# Reshaping a minibinder against a transposase

The surface we are looking at belongs to a transposase. It takes in the edge of a β-sheet, the hydrophobic side chains beside it, the start of the chain and one face of a helix. A 70-residue minibinder covered that surface. All the structures and binding effects we will discuss were computed, and none was measured.

Target sequence: MIRIDEIWLSTQPMDMRAGTDTALAQVLKAFGCVKPHCAYLFCNKRGHRMKVLVHDGLGIWLCARRLEQGKFHWAKIHQGETMSISVEQLQALIQGLAWQRIGQSQVVNML

Starting binder: MNEVDFMQLMMGKFSGKGIQEIDLNTYRYDEKNKRYVEKATYRDIRKKRTYKVTLTYKDGEPRYDMKRIN

Folding the sequences together gives this model.
Amino acid sequence: MIRIDEIWLSTQPMDMRAGTDTALAQVLKAFGCVKPHCAYLFCNKRGHRMKVLVHDGLGIWLCARRLEQGKFHWAKIHQGETMSISVEQLQALIQGLAWQRIGQSQVVNML
Amino acid sequence: MNEVDFMQLMMGKFSGKGIQEIDLNTYRYDEKNKRYVEKATYRDIRKKRTYKVTLTYKDGEPRYDMKRIN
Repeated sequence: MIRIDEIWLSTQPMDMRAGTDTALAQVLKAFGCVKPHCAYLFCNKRGHRMKVLVHDGLGIWLCARRLEQGKFHWAKIHQGETMSISVEQLQALIQGLAWQRIGQSQVVNML
Repeated sequence: MNEVDFMQLMMGKFSGKGIQEIDLNTYRYDEKNKRYVEKATYRDIRKKRTYKVTLTYKDGEPRYDMKRIN
């Protein structure tokens, strides 16, 4: 079982042809470091492909996921350049579901 | 069992120094066999080896079926 302490999302698009070296450079640019036991999430501009870079304490993983239908509900740049998310939010995000309100108290039906 | 859990199982099984890459191809629940199924492509970049992996999960037990394709 891999311990993951933090999950970070970047709103800056990544070219999905990027290999691990390019993904690492983008993590360094966005976050300043690549921490052990952290995951870093990127999406392409069109929103149908994503990558997760994970430092598991021993090495680097680059995981790719494509939606066959629909798009990932990626965070937008006006929400910040980066943000931390929970495991529960990642579980919904990776399936192409709405995720941002997971684990938050909702103001139900204000509109 | 969800796709993040499958990512965790893959990383735990194949953890090592260097760079490992996974393309997650298919995730589904197999009603006939009552098990979760993930199909993925796993690449060990340092060793330049590529595998097709079928990971199944039933009754708390993961099983890995791997075939090298290069």

The binder's first strand ran along target Ile60, Leu62 and Ala64, joined to them by backbone hydrogen bonds. Its helix laid Val4, Met7 and Met11 against the neighbouring surface, while its Glu3 formed a salt bridge with target Arg65. In each round, a script mutated the best design so far, which we will call the parent sequence.

## Round 1: p.Met7Ile and p.Ser15Pro

Should these mutations be adopted, the prediction ran, the target would be held far more weakly. Binder Met7 had rested against target Cys63, and binder Ser15 had hydrogen-bonded from a loop to target Asp56. The variant could not be placed reliably. Proline cannot donate that bond, and branched isoleucine may have suited the helix less well. The parent sequence stayed.

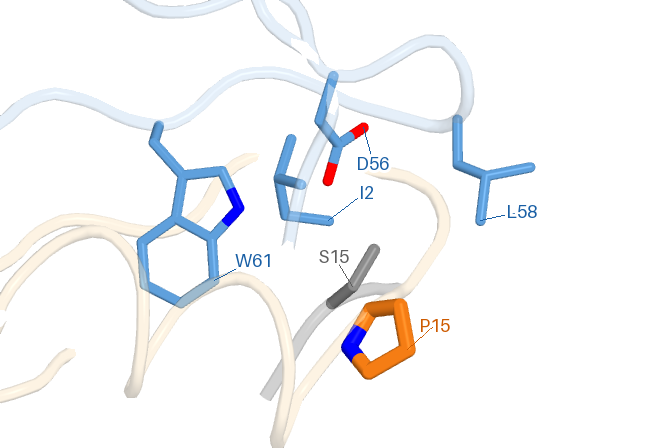
The p.Ser15Pro site, with the old side chain gray, the new one orange, and target Ile2, Asp56, Leu58 and Trp61 blue. These views use one predicted model apiece and draw its polar contacts as dashes; a bond that most other predictions lack is treated as absent in the text.

## Round 2: p.Phe14Tyr, p.Lys17Phe and p.Gln20Ile

The computed binding call was a large loss. Binder Phe14, in the helix, and Gln20, in the first strand, had both touched target Trp61, while binder Lys17 only grazed target Leu58. No dependable complex emerged, so we cannot tell whether the added hydroxyl or either new hydrophobic group was responsible. All were discarded.

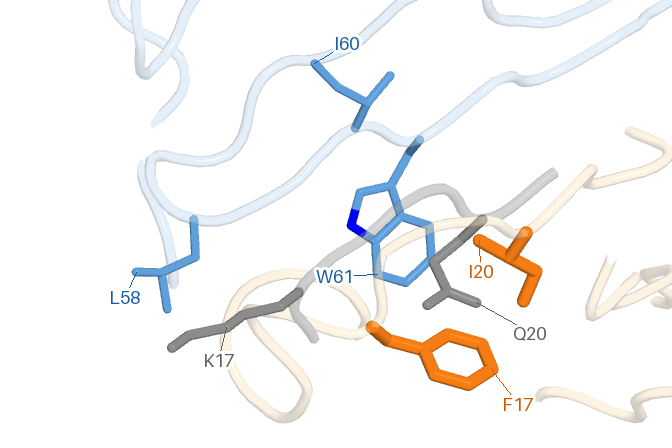
The p.Gln20Ile and p.Lys17Phe sites with target Leu58, Ile60 and Trp61.

## Round 3: p.Asn2Leu and p.Glu3Ile

With this pair at the start of the helix, the binder was predicted to grip the target worse. Binder position 2 left target Gln91 and merely brushed Ile94. Binder Ile3 met target Cys63, Arg65 and Ile94, but could not form the old salt bridge. New contacts elsewhere, including a bridge from binder Glu38 to target Arg65, apparently did not compensate, and the parent sequence stood.

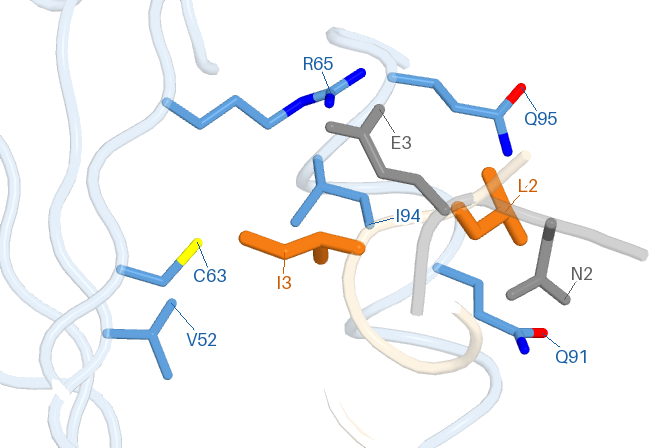
The p.Glu3Ile and p.Asn2Leu sites near target Cys63, Arg65, Gln91 and Ile94.

## Round 4: p.Phe14Leu, p.Gln20His and p.Glu21Met

These changes seemed to hurt predicted binding badly, and were dropped. Binder Phe14 and Gln20 had leaned on target Trp61, and binder Glu21 had hydrogen-bonded to target Thr20. Reshaping the tryptophan's neighbours while removing a polar strand residue may have been too much, though there was no trustworthy arrangement to inspect.

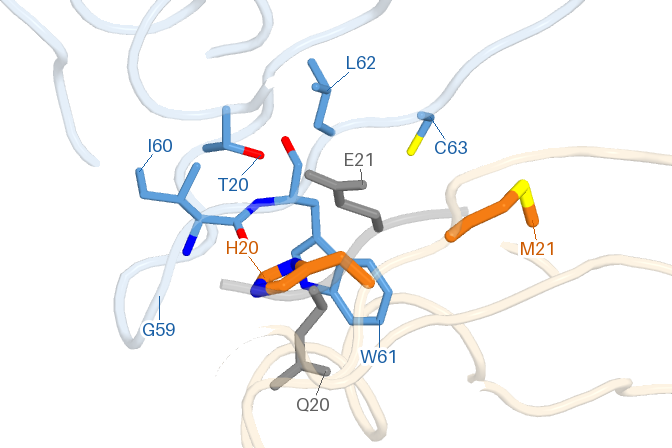
The p.Gln20His and p.Glu21Met sites, laid onto the parent's pose, near target Thr20, Ile60, Trp61 and Leu62.

## Round 5: p.Val4Lys and p.Gln8Pro

This binder was expected to bind far less avidly than the parent sequence, which was kept. Binder Val4 had sat against target Leu90 and Gln91, and binder Gln8 had touched target Met1 and hydrogen-bonded to the backbone of Ile2. The variant's position was uncertain. A charge beside leucine and a proline within the helix were both plausible causes.

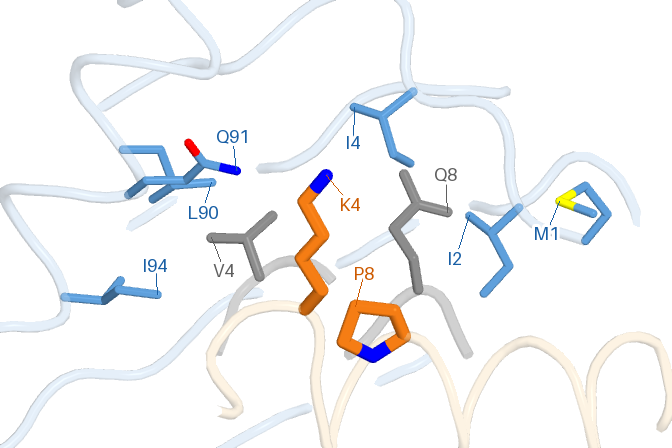
The p.Gln8Pro and p.Val4Lys sites near target Met1, Ile2, Leu90 and Gln91.

## Round 6: p.Phe14Leu and p.Glu21Tyr

In the model, this pair likely disfavored complex formation, and strongly. It again removed the binder's aromatic ring beside target Trp61 and its carboxylate beside target Thr20, and no convincing complex formed. Notice that binder Gln20 was untouched, so a large loss did not require changing it. Neither mutation was retained.

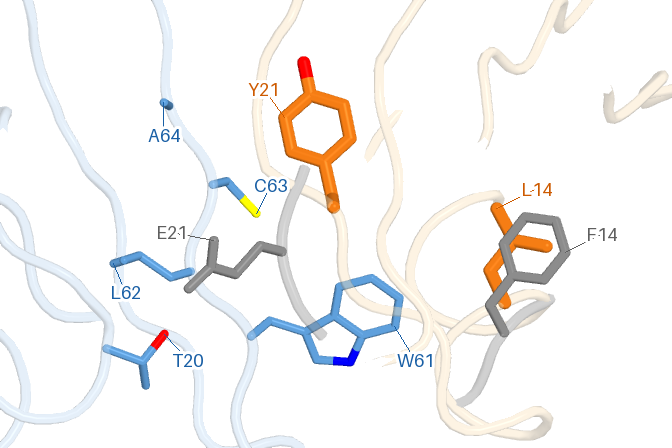
The p.Glu21Tyr and p.Phe14Leu sites, laid onto the parent's pose, near target Thr20, Trp61 and Leu62.

## Round 7: p.Gly16Trp, p.Gly18Leu and p.Asn25Trp

Were these adopted, the target was predicted to be held far more weakly. In the binder's loop, Gly16 had skimmed target Leu58 and Gly59, and Gly18 had bonded backbone to backbone with target Ile60. Binder Asn25 had no lasting partner. Glycine permits turns that bulky residues resist, which may explain why the variant found no reliable placement. It was set aside.

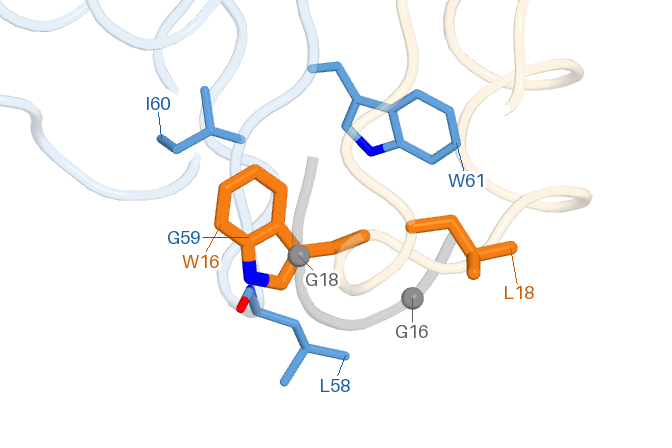
The p.Gly16Trp and p.Gly18Leu sites with target Leu58, Gly59, Ile60 and Trp61.

## Round 8: p.Gln20Asp and p.Lys48Gly

The computed call for this pair was a gain, and both entered the parent sequence. Binder Asp20 kept the backbone bond to target Leu62 but gave up target Ile60 and Trp61. Binder Ile19 shifted from target Thr20 onto Trp61, and binder Gln8 gained backbone pairing with target Ile2, while binder Gly18 and Tyr42 lost their contacts.

Perhaps the shorter aspartate made room for isoleucine against the tryptophan. Binder position 48, in the third strand, had no steady partner before or after, but we cannot exclude an indirect contribution.

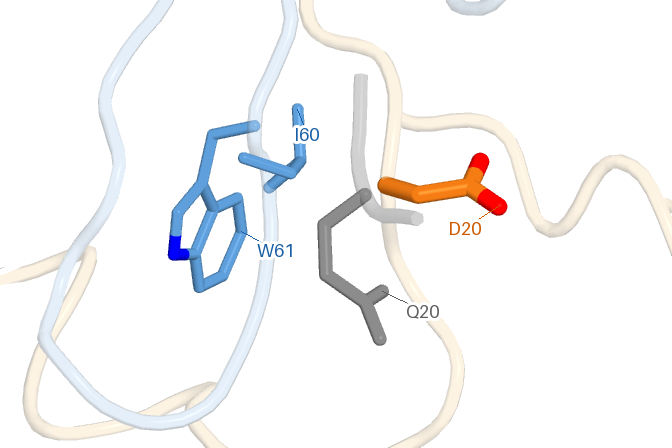
The p.Gln20Asp site with target Ile60 and Trp61.

## Round 9: p.Gln8Leu, p.Asn25Glu and p.Ile45Ser

With these mutations, the modelled binder gripped the target better, and all were carried forward. Binder Leu8 lost glutamine's side-chain hydrogen bond but stayed against target Met1 and Ile2, keeping the backbone pairing. Leucine plausibly suited those greasy neighbours, and it favors helices. Binder positions 25 and 45 made no persistent target contact, although their effects were not separated from leucine's.

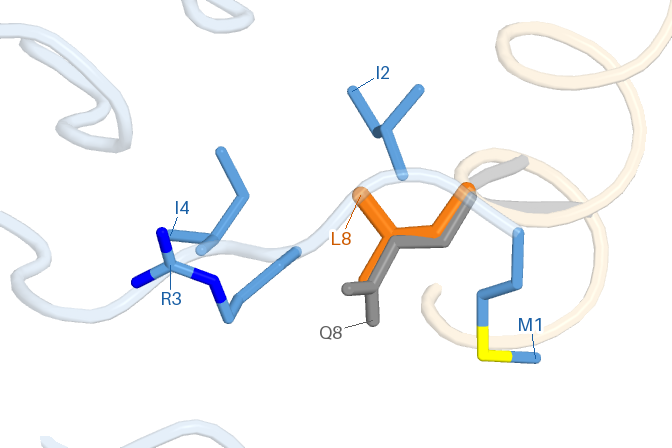
The p.Gln8Leu site with target Met1, Ile2, Arg3 and Ile4.

## Round 10: p.Val4Leu and p.Leu9Met

These helix changes seemed to hurt computed binding. Binder Leu4 still met target Leu90 and Gln91, but its backbone hydrogen bond to Gln91 disappeared. Binder Met9 scarcely reached target Met1, where leucine had nestled. The altered shapes may have nudged the helix, since binder Glu3 also left target Ile94. The parent sequence remained.

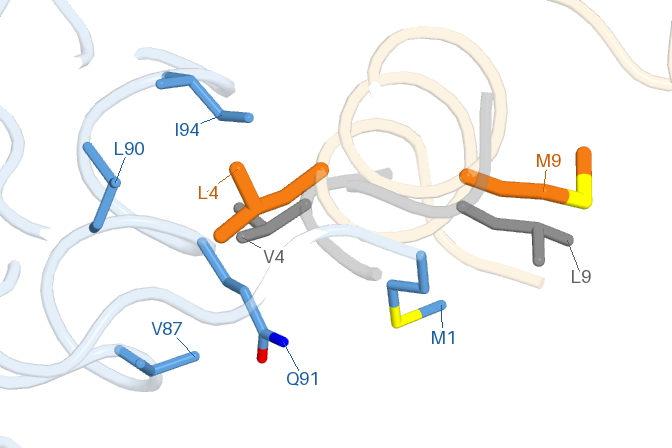
The p.Val4Leu and p.Leu9Met sites near target Met1, Val87, Leu90 and Gln91.

## Round 11: p.Glu3Arg and p.Gly12Ile

This variant was expected to bind far less avidly than the parent sequence, and went no further. Arginine put a positive charge where binder Glu3 had paired with target Arg65. Isoleucine added bulk where binder Gly12 had passed close to target Met1 and Ile2. Repulsion and crowding were reasonable suspects, but no credible complex was available to check.

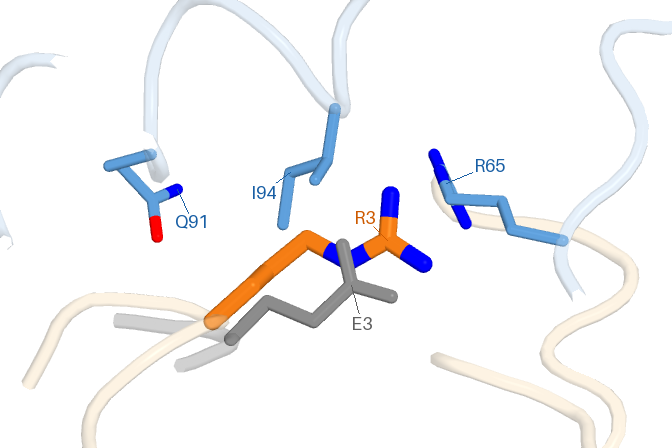
The p.Glu3Arg site with target Arg65, Gln91 and Ile94.

## Round 12: p.Ile19Lys and p.Glu21Leu

By prediction, these mutations likely disfavored complex formation by a wide margin. Binder Ile19 had lain against target Trp61, and binder Glu21 had hydrogen-bonded to target Thr20. Swapping their hydrophobic and charged characters may have mismatched both sites. The variant could not be positioned with confidence and was dropped.

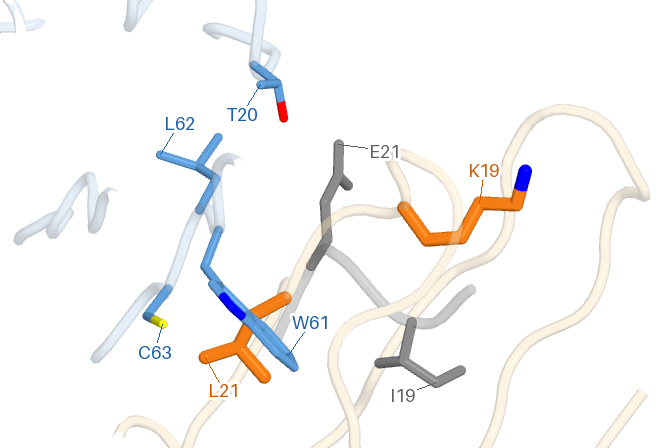
The p.Glu21Leu and p.Ile19Lys sites, laid onto the parent's pose, near target Thr20, Trp61 and Leu62.

## Round 13: p.Glu3Ser, p.Leu9Phe and p.Leu24Phe

Should this set be adopted, the calculation said, the target would be held far more weakly. Binder Ser3 offered target Arg65 a hydrogen bond in place of the salt bridge and lost target Ile94. Binder Phe9 hardly met target Met1. In the strand, binder Phe24 kept its backbone bond to target Ala64 and added contact with Cys63 and Arg65. The helix losses may have dominated, and the parent sequence stayed.

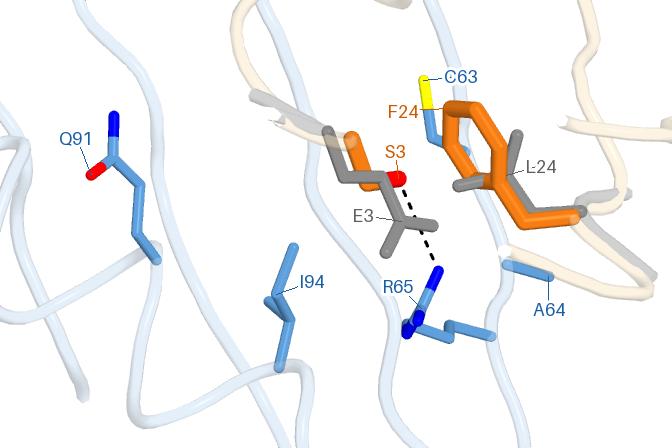
The p.Leu24Phe and p.Glu3Ser sites near target Cys63, Ala64, Arg65 and Ile94.

## Round 14: p.Tyr42Leu and p.Thr54Ile

The predicted binding call was a gain, and both joined the parent sequence. These positions, in the binder's second and third strands, had no stable target contact before or after. Elsewhere, binder Glu3, Asp5 and Leu8 settled against target Arg65, Met1 and Ile4, respectively, while binder Glu3 left target Ile94 and binder Glu21 lost its bond to target Thr20. The binder's own fold may have adjusted, but the contacts did not directly explain the gain.

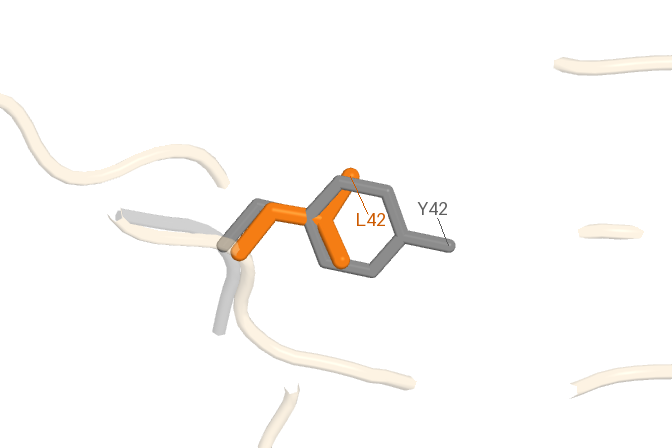
The p.Tyr42Leu site, with no target residue near enough to draw.

## Round 15: p.Glu3Tyr, p.Leu9Val and p.Ile22Tyr

With these mutations, the binder was predicted to grip the target about the same, so the parent sequence was kept. Binder Tyr3 lost the salt bridge but lay against target Arg65 and Ile94, its backbone bonding to Gln91. Binder Val9 still met target Met1, and binder Tyr22 preserved the strand pairing and contact with target Trp61 and Cys63. In this combination, at least, the salt bridge appeared replaceable.

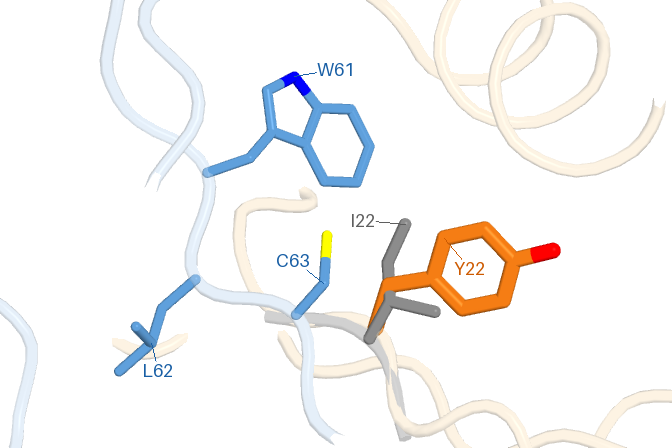
The p.Ile22Tyr site with target Trp61, Leu62 and Cys63.

## Round 16: p.Asp20Asn, p.Lys52Arg and p.Tyr64Phe

These changes seemed to hurt modelled binding, and were not kept. Binder Asn20 retained the backbone bond to target Leu62, and binder strand positions 52 and 64 still lacked steady target partners. Binder Leu9 lost target Met1, but binder Met7 gained target Val52. Losing aspartate's charge may have mattered, though the contacts gave no clear explanation.

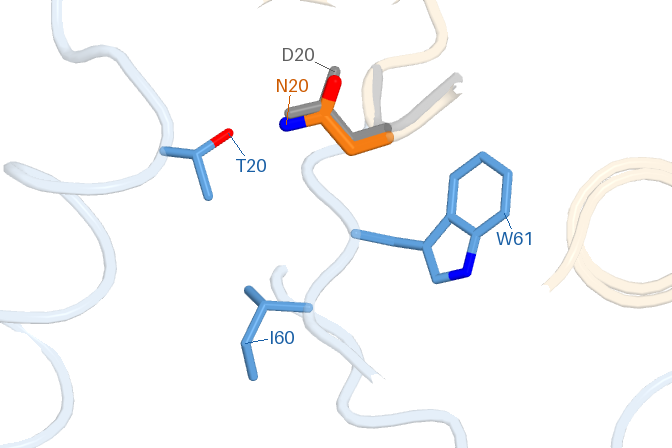
The p.Asp20Asn site with target Thr20, Ile60 and Trp61.

## The design and its target

The best design came from round 14 and was predicted to bind far better than the start. It carried p.Gln8Leu, p.Gln20Asp, p.Asn25Glu, p.Tyr42Leu, p.Ile45Ser, p.Lys48Gly and p.Thr54Ile.

Final binder: MNEVDFMLLMMGKFSGKGIDEIDLETYRYDEKNKRYVEKATLRDSRKGRTYKVILTYKDGEPRYDMKRIN

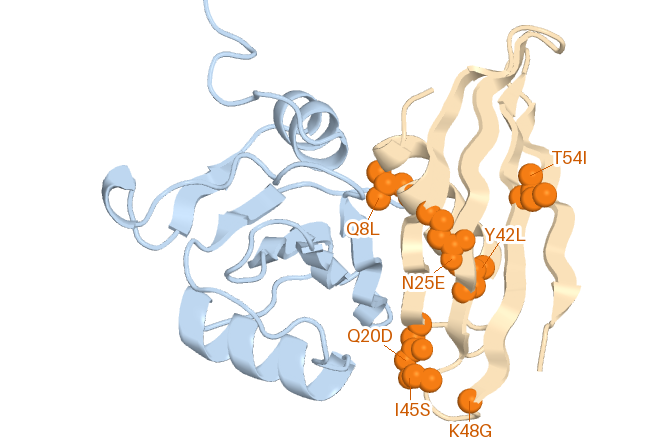
The whole final complex, with the target pale blue, the binder pale orange and side chains that differ from the start as orange spheres.

So what did this target want? The predictions favored a binder strand whose backbone, at positions 20, 22 and 24, paired with target Leu62 and Ala64. They favored aspartate at binder position 20, with hydrophobic side chains at 19, 22 and 24 covering target Trp61, Cys63 and Arg65.

Along the binder's helix, they favored valine at 4, methionines at 7 and 11, and aliphatic residues at 8 and 9 against the start of the target chain. Binder position 3 fared best with glutamate facing target Arg65, although tyrosine was tolerated in combination.

Because mutations always came together, the warnings apply to sets. The predictions disfavored sets that put proline at binder position 8 or 15, positive charge at 3, 4 or 19, or bulk in place of the glycines at 12, 16 and 18. They also favored keeping binder Phe14 and Glu21: neither held a steady target contact in the final complex, yet every set that replaced either fared far worse.